# Residue replacements in a minibinder against carbonyl reductase family member 4 from Sauria

The binder covers a largely greasy surface of the target, carbonyl reductase family member 4. One helix offers a row of aliphatic side chains with a lysine at its end, a neighboring strand adds more apolar surface, and nearby loops supply arginines, a proline and exposed backbone. The protein belongs to a family of reductases that use nicotinamide cofactors.

Target: MSKVCAVFGGSRGIGQAVAQLLAQKGYCVAVIARNLDRAQATVDGLGAGHLALSCDITKEEAIQKTFKEIENKLGHISCLVNAAGINRIRPQGQEKQKTWNQD

Starting binder (85 residues): MATRIVIVLIADEDGNVKAGELLEYEVPDDAPFSDSPEEVRALARKYHKELGPDESVIVVPFTEKEGSEFFRLDKDGNPTKIEPQ

Here is the predicted structure of the unmutated complex.
Amino acid sequence: MSKVCAVFGGSRGIGQAVAQLLAQKGYCVAVIARNLDRAQATVDGLGAGHLALSCDITKEEAIQKTFKEIENKLGHISCLVNAAGINRIRPQGQEKQKTWNQD
Amino acid sequence: MATRIVIVLIADEDGNVKAGELLEYEVPDDAPFSDSPEEVRALARKYHKELGPDESVIVVPFTEKEGSEFFRLDKDGNPTKIEPQ
């Protein structure tokens, strides 16, 4: 039985790349994003046997429901990747920076 | 001993990825992520030679027991934690 990995924020950027690499290595991947259509687009590129879910990660109840659905459909979750909320990667040598509002 | 899985990426500041590799290796139980093994260090050196402007080498480490934290690797493979926004 293939190992299962859940990737939050897997519809773009680093999360999408993580999902693709995991699928290439034979993991069953659950791709989670706020927008189901975008998560499904990532899953469509992975091949068969993967799962797209929507989840509002600001709600603990939604997160718990998401974990239960993954376990019901794919099995025990062997690894978790949380790429949600990583919007920008600072250049080397800069520590954490303030997030600037666009005004 | 535990199996550690990491994904090492080249990503730009917007998170677009141009290269990546998944590595699997054994570590002592409870080993901290600050001590990168040689195969991670070798990949970090390779990727640093391939960096373009505003790109970084990123490690996504994860195990069966832990959630993931992202790290930036310097040219020697030393990790620094990336804070989520």

In the starting complex, the binder's I7, L9 and V17 pack on the target helix (I14, A17, V18, L21, L22), and its L22 packs on target K25. F62 and V60 reach the target strand around C79 and V81, while F70 packs on I14, V81, N82, A83 and I86. Around the edge, E13 pairs with target R88, and D14, G15, S68, R72 and Q85 form hydrogen bonds.

Every structure and every effect on binding reported here is computed, judged from how a structure prediction model scored the interface, and none is measured. The starting design is the first parent; a mutant predicted to bind better replaces it, and any other is set aside.

## 1. E21L and I58Y

The effect of E21L and I58Y together on target engagement is predicted to be comparable to the parent, which is retained. Both positions lie on binder strands. E21 only grazes target L21, and so does its leucine replacement. I58 packs on target I89, whereas Y58 packs on I14 in a shifted pose. E13 loses its backbone hydrogen bond with I89, and R72 loses its contacts with R90 and Q92. The tyrosine ring probably offers some compensating apolar contact, but the contacts do not fully explain the even result.

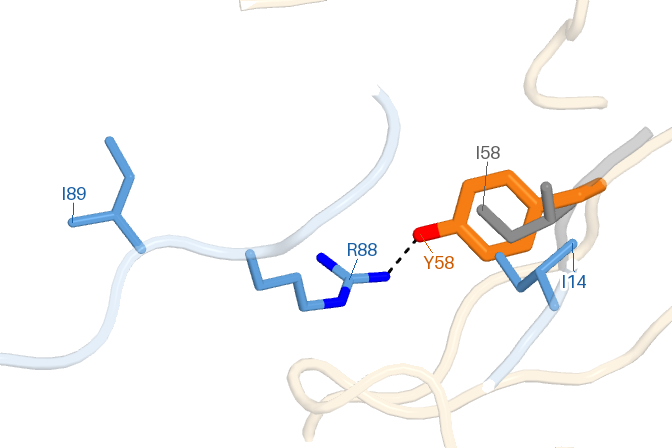
Close-up of I58Y, with the old side chain gray, the new one orange, and target residues I14, R88 and I89 blue. The close-ups each come from a single predicted structure, whose polar contacts are dashed; a bond that most other predictions lack is treated as absent in the text.

## 2. L22K and Q85T

Binding of the binder after L22K and Q85T is predicted to be worse than that of the parent, which stays in place. On the second strand, L22 packs on target K25; K22 packs on K25 and Y27. In the loop near the C-terminus, T85 keeps the backbone-to-backbone hydrogen bond that Q85 makes with target G85. R72 no longer packs on Q92. A likely contributor is charge repulsion between K22 and target K25, although the two replacements are not tested separately.

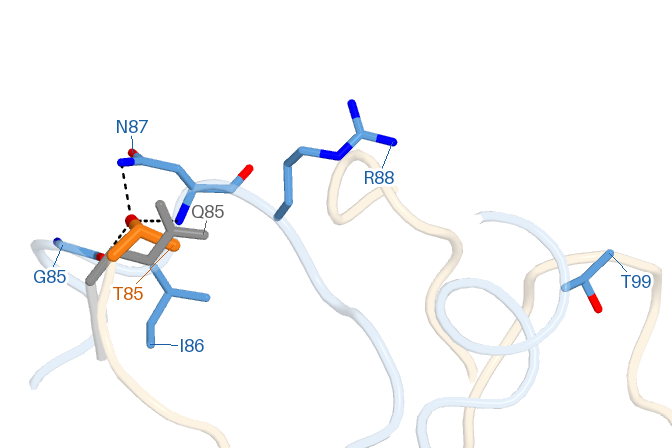
Close-up of Q85T, with target residues G85, I86, N87, R88 and T99.

## 3. L9K

The short version for L9K: likely worse binding, so the parent is unchanged. L9 sits on the first strand and packs on target I14. K9 instead forms a side-chain hydrogen bond to the backbone of I14, and the pose shifts. P84 gains packing on A83, but E13 loses both its salt bridge with R88 and its backbone hydrogen bond with I89, and G15 loses its backbone hydrogen bond with I14. The probable reason is that a charged side chain suits this greasy part of the helix poorly.

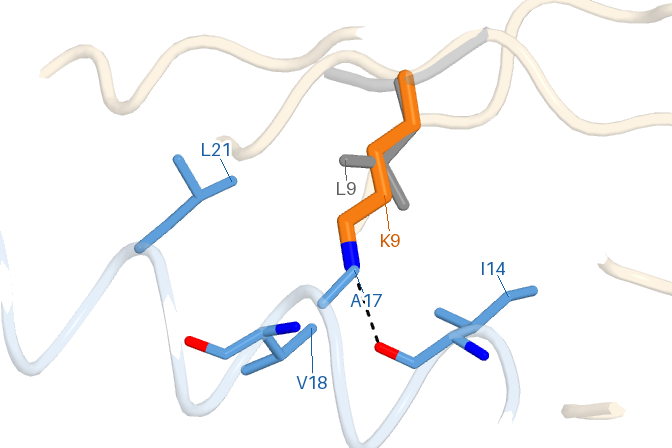
Close-up of L9K, with the old binder laid onto the new pose and target residues I14, A17, V18 and L21.

## 4. E13T and Q85M

Applied to this binder, E13T and Q85M are together predicted to be neutral for binding the target, and the parent is kept. E13, in the loop after the first strand, forms a salt bridge with target R88 and a backbone hydrogen bond with I89. T13 keeps the backbone bond and trades the salt bridge for packing on P91. M85 gives up the backbone bond to G85 but packs on R88, I89 and R90. New apolar contact may offset the lost polar contacts at both positions.

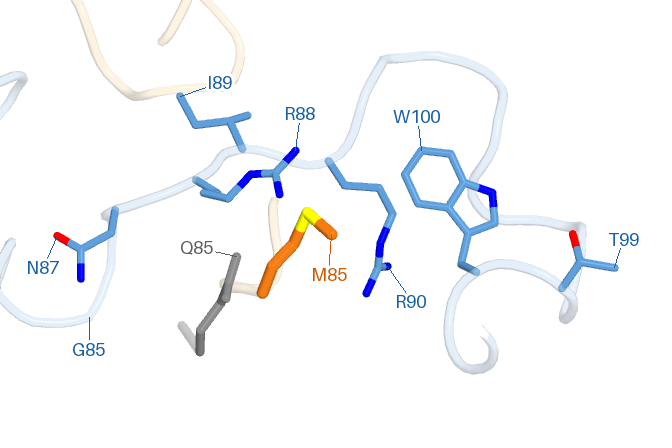
Close-up of Q85M, with target residues G85, N87, R88, I89, R90, T99 and W100.

## 5. I58Q and S68T

Target engagement with I58Q and S68T is predicted to be comparable to that of the parent, which remains the reference. On the third strand, I58 packs on target I89, while Q58 only brushes I14. On the fourth, the side chain of S68 hydrogen-bonds to the backbone of N82; that of T68 bonds to the backbone of L80 and also packs on V81. The pose shifts. The binder's L22 gains packing on the target's L22, but E13 loses its contacts with R88 and I89, and F70 its packing on I86. Threonine's extra methyl group may help to balance these losses.

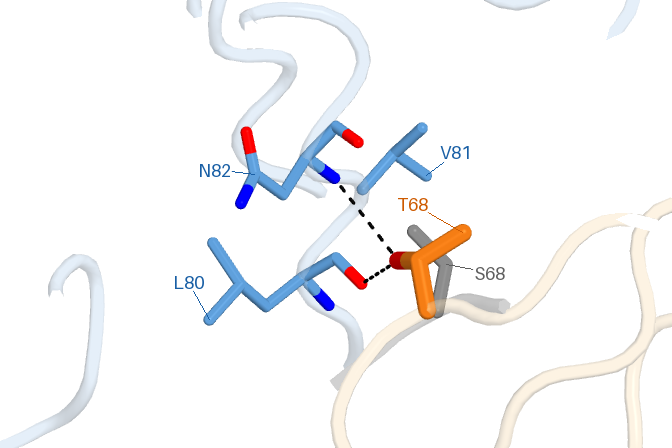
Close-up of S68T, with the old binder laid onto the new pose and target residues L80, V81 and N82.

## 6. G15A

Binding of the binder after G15A is predicted to be far better than that of the parent, and this mutant becomes the new parent. G15 sits in the loop after the first strand and forms a backbone hydrogen bond with target I14. A15 keeps that bond and adds packing on I14 and N87. Nearby, N16 gains a hydrogen bond to R12, and the binder's L22 now packs on the target's L21 and L22. In exchange, I7 loses its packing on target L22, and E13 its salt bridge with R88. The added methyl group, small and apolar, probably fills space that glycine leaves empty. As the only replacement made, G15A accounts for the whole predicted gain.

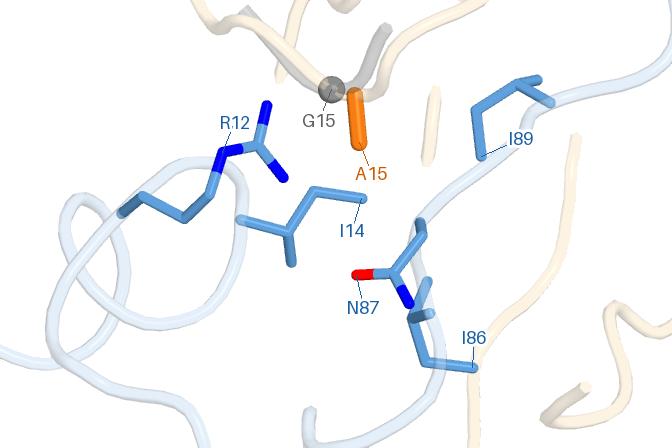
Close-up of G15A, with target residues R12, I14, I86, N87 and I89.

## 7. E24I and D54P

The short version for E24I and D54P: likely far worse binding, so the G15A design remains the parent. E24, on the second strand, forms a salt bridge with target K25; I24 barely meets that lysine. D54, in a loop, only grazes P91 and Q94, and P54 has no steady contact. The pose shifts, and E13, D14 and A15 lose their backbone hydrogen bonds to I89, R12 and I14 respectively. Isoleucine cannot answer the lysine's charge, which probably contributes, but D54P may share the blame.

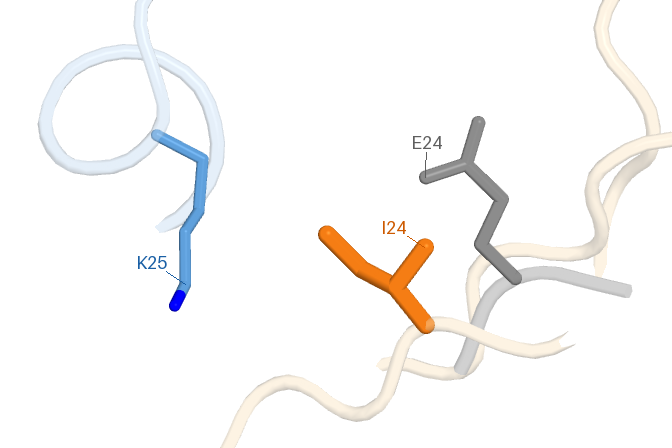
Close-up of E24I, with target residue K25.

## 8. E24N and F62D

Applied to this binder, E24N and F62D are together predicted to be strongly detrimental to binding the target, and the parent stands. N24 has no steady contact where E24 pairs with target K25. F62, on the third strand, packs on target L22, C79 and V81; D62 keeps only C79. T63 gains a backbone hydrogen bond with L80 and packs on it, but I7 and the binder's L22 lose their packing on target L21, and E64 its salt bridge with K3. A small, charged aspartate is probably a poor substitute for a large aromatic ring on this apolar surface, though E24N may also contribute.

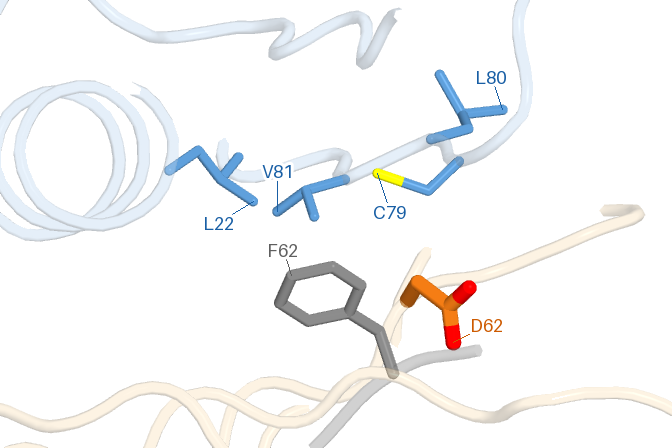
Close-up of F62D, with target residues L22, C79, L80 and V81.

## 9. E13Q and D14R

The effect of E13Q and D14R on target engagement is predicted to be a large reduction relative to the parent, which is retained. In the parent's loop, E13 makes a backbone hydrogen bond with target I89 and packs on P91, while D14 makes a backbone hydrogen bond to R12 and a salt bridge with R88. In the mutant the binder adopts a different pose: Q13 has no steady contact, and R14 only skims D103. Placing an arginine among the target's own arginines probably causes repulsion, but the effect of each replacement cannot be separated.

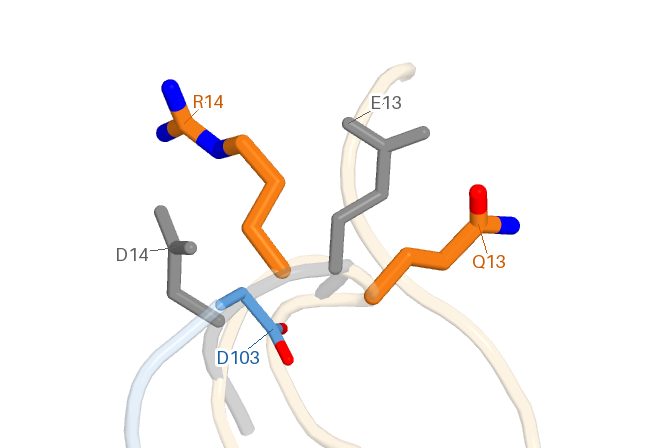
Close-up of E13Q and D14R, with the old binder laid onto the new pose and target residue D103.

## 10. V17I and F70L

Binding of the binder after V17I and F70L is predicted to be worse than that of the parent, which is not replaced. I17, in the loop after the first strand, keeps V17's packing on target I14 and A17 and adds G13. L70 packs only on I14, whereas F70 also covers N82, A83 and I86. V60 gains packing on V18, and S68 a backbone hydrogen bond with L80, but A15 loses its backbone bond with I14 and its packing on I14 and N87. Leucine, smaller than phenylalanine, probably covers too little of this surface.

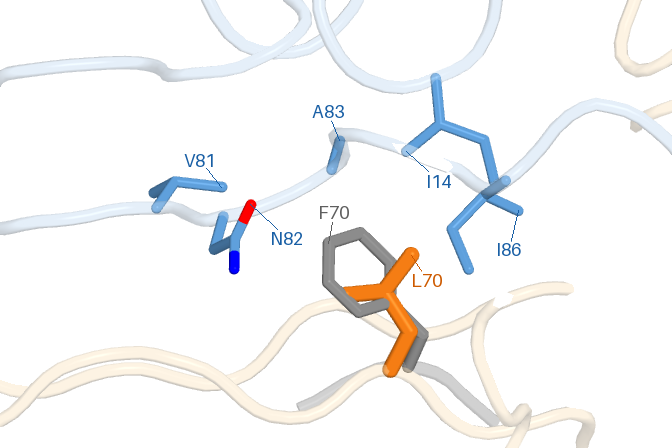
Close-up of F70L, with target residues I14, V81, N82, A83 and I86.

## 11. I58V and T63D

The short version for I58V and T63D: likely better binding, and the double mutant becomes the parent. Both positions are on the third strand. I58 packs on target I14 and I89, while the slightly smaller V58 keeps only I89. T63 barely meets C79, and D63 has no steady contact. The contacts, if anything fewer, do not explain the gain, and neither replacement can be credited alone.

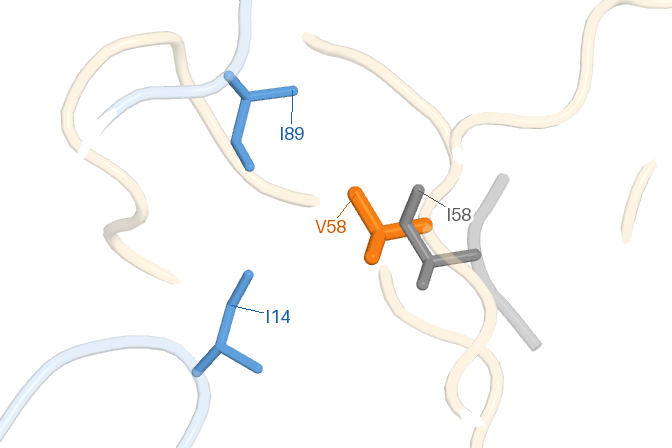
Close-up of I58V, with target residues I14 and I89.

## 12. I5Y and E21Y

Applied to this binder, I5Y and E21Y are together predicted to be strongly detrimental to binding the target, so the parent holds. I5, on the first strand, packs on target Y27, and E21, on the second, just meets L21. For the tyrosines, the model gives no placement firm enough to read contacts from. Two bulky rings may crowd the interface, but that remains a guess.

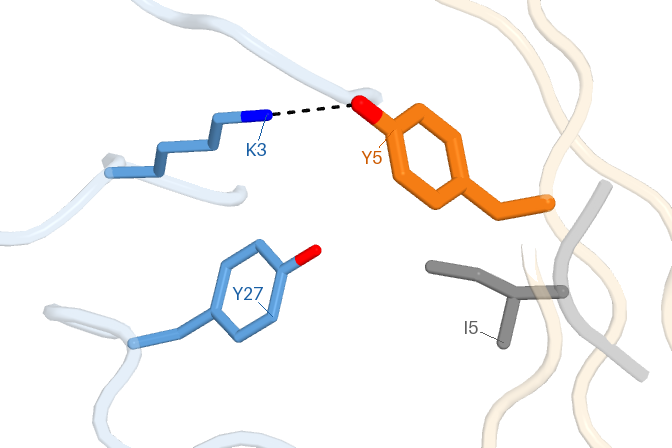
Close-up of I5Y, with target residues K3 and Y27.

## 13. F70H and F71H

The effect of F70H and F71H on target engagement is predicted to be a reduction relative to the parent, which is kept. F70 packs on target I14, N82, A83 and I86; H70 holds only A83 and I86. Neither F71 nor H71 has steady contact with the target. A15 gains packing on I89 but loses its backbone hydrogen bond with I14. Histidine is smaller and more polar than phenylalanine, which probably suits this apolar pocket less well.

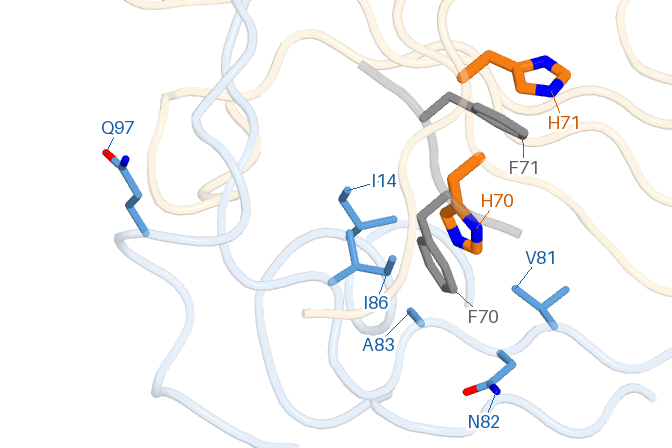
Close-up of F70H and F71H, with target residues I14, V81, N82, A83, I86 and Q97.

## 14. R72E and Q85R

Binding of the binder after R72E and Q85R is predicted to be worse than that of the parent, which carries on. On the fifth strand, the side chain of R72 hydrogen-bonds to the backbone of target R90 and packs on P91 and Q92; E72 only grazes I89 and R90. R85 keeps the backbone bond with G85 but loses Q85's side-chain hydrogen bonds to the backbone of N87 and R88, and its packing on R88. Like charges on R85 and target R88 may add to the loss.

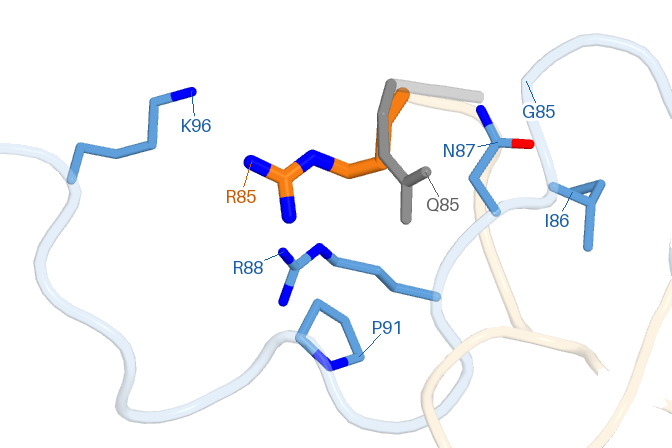
Close-up of Q85R, with target residues G85, I86, N87, R88, P91 and K96.

## 15. F71Y and Q85F

The short version for F71Y and Q85F: likely far worse binding, with the parent unchanged. Y71, like F71, has no steady contact with the target. F85 gives up all of Q85's contacts with G85, N87 and R88 and packs on I14 instead. A15 loses its backbone hydrogen bond with I14 and its packing on I14 and N87. A phenylalanine side chain cannot hydrogen-bond as glutamine's does, and unlike the earlier M85 it does not make up for this by packing along the arginine-bearing loop.

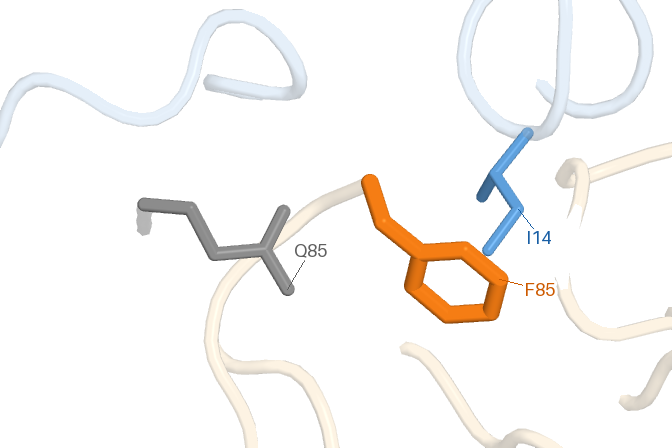
Close-up of Q85F, with the old binder laid onto the new pose and target residue I14.

## 16. E13K and Y25L

Applied to this binder, E13K and Y25L are together predicted to be beneficial for binding the target, and the pair is carried forward. K13 keeps E13's backbone hydrogen bond with target I89 and gains packing on P91. Y25, on the second strand, has no steady contact, and neither does L25. The long aliphatic part of lysine probably suits the proline, but Y25L could also contribute.

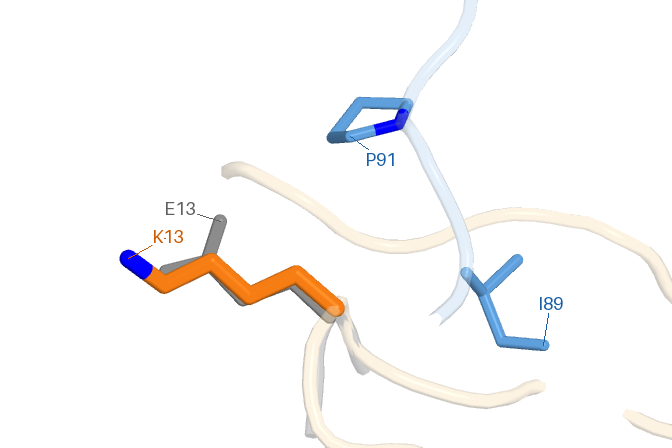
Close-up of E13K, with target residues I89 and P91.

## The final design

The best design overall is this last mutant, which carries G15A, I58V, T63D, E13K and Y25L. It is predicted to bind far better than the starting design, with a confidently placed interface.

Final binder: MATRIVIVLIADKDANVKAGELLELEVPDDAPFSDSPEEVRALARKYHKELGPDESVVVVPFDEKEGSEFFRLDKDGNPTKIEPQ

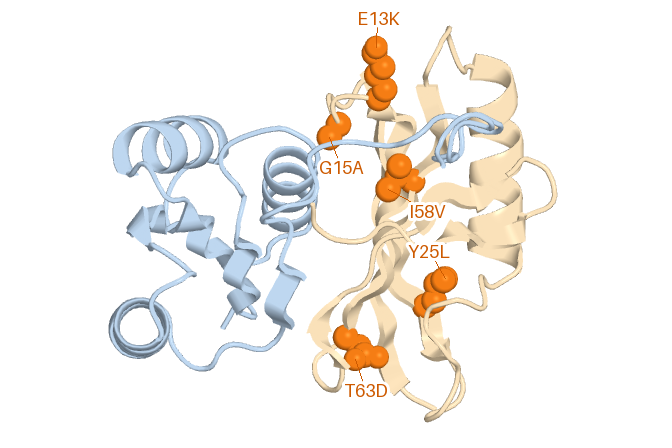
The whole final complex, with the target pale blue, the binder pale orange, and the side chains that differ from the start shown as orange spheres.

## What this target wants from a binder

The predictions favor an apolar core against the target's helix and strand. I7, L9 and V17 cover the helix, and L9K, tested alone, shows the expected cost of a charge there. F62 and F70 bridge helix and strand. Aspartate at 62, and leucine or histidine at 70, all appear in weaker mutants, which favors a large aromatic side chain at both, though each was tested alongside another replacement.

The clearest lesson concerns position 15, where alanine keeps the backbone bond to I14 and adds a small apolar contact. Next to it, position 13 seems to favor a side chain that can lie on P91 while its backbone bonds to I89. D14 is best left acidic near R12 and R88.

At the rim, the predictions favor leucine at 22 and glutamate at 24, beside K25, and arginine at 72, which reaches the backbone of R90. Glutamine at 85 serves the G85 to R88 loop well; methionine was tolerated in an earlier parent, but threonine, arginine and phenylalanine all accompany losses. Position 58 is more forgiving, with valine in the best design, and serine or threonine appears workable at 68.

What to avoid, on these predictions, is charge against the greasy helix, added positive charge near K25 or at binder position 14, and probably tyrosine at positions 5 and 21 together. Most of these lessons come from paired replacements and remain provisional.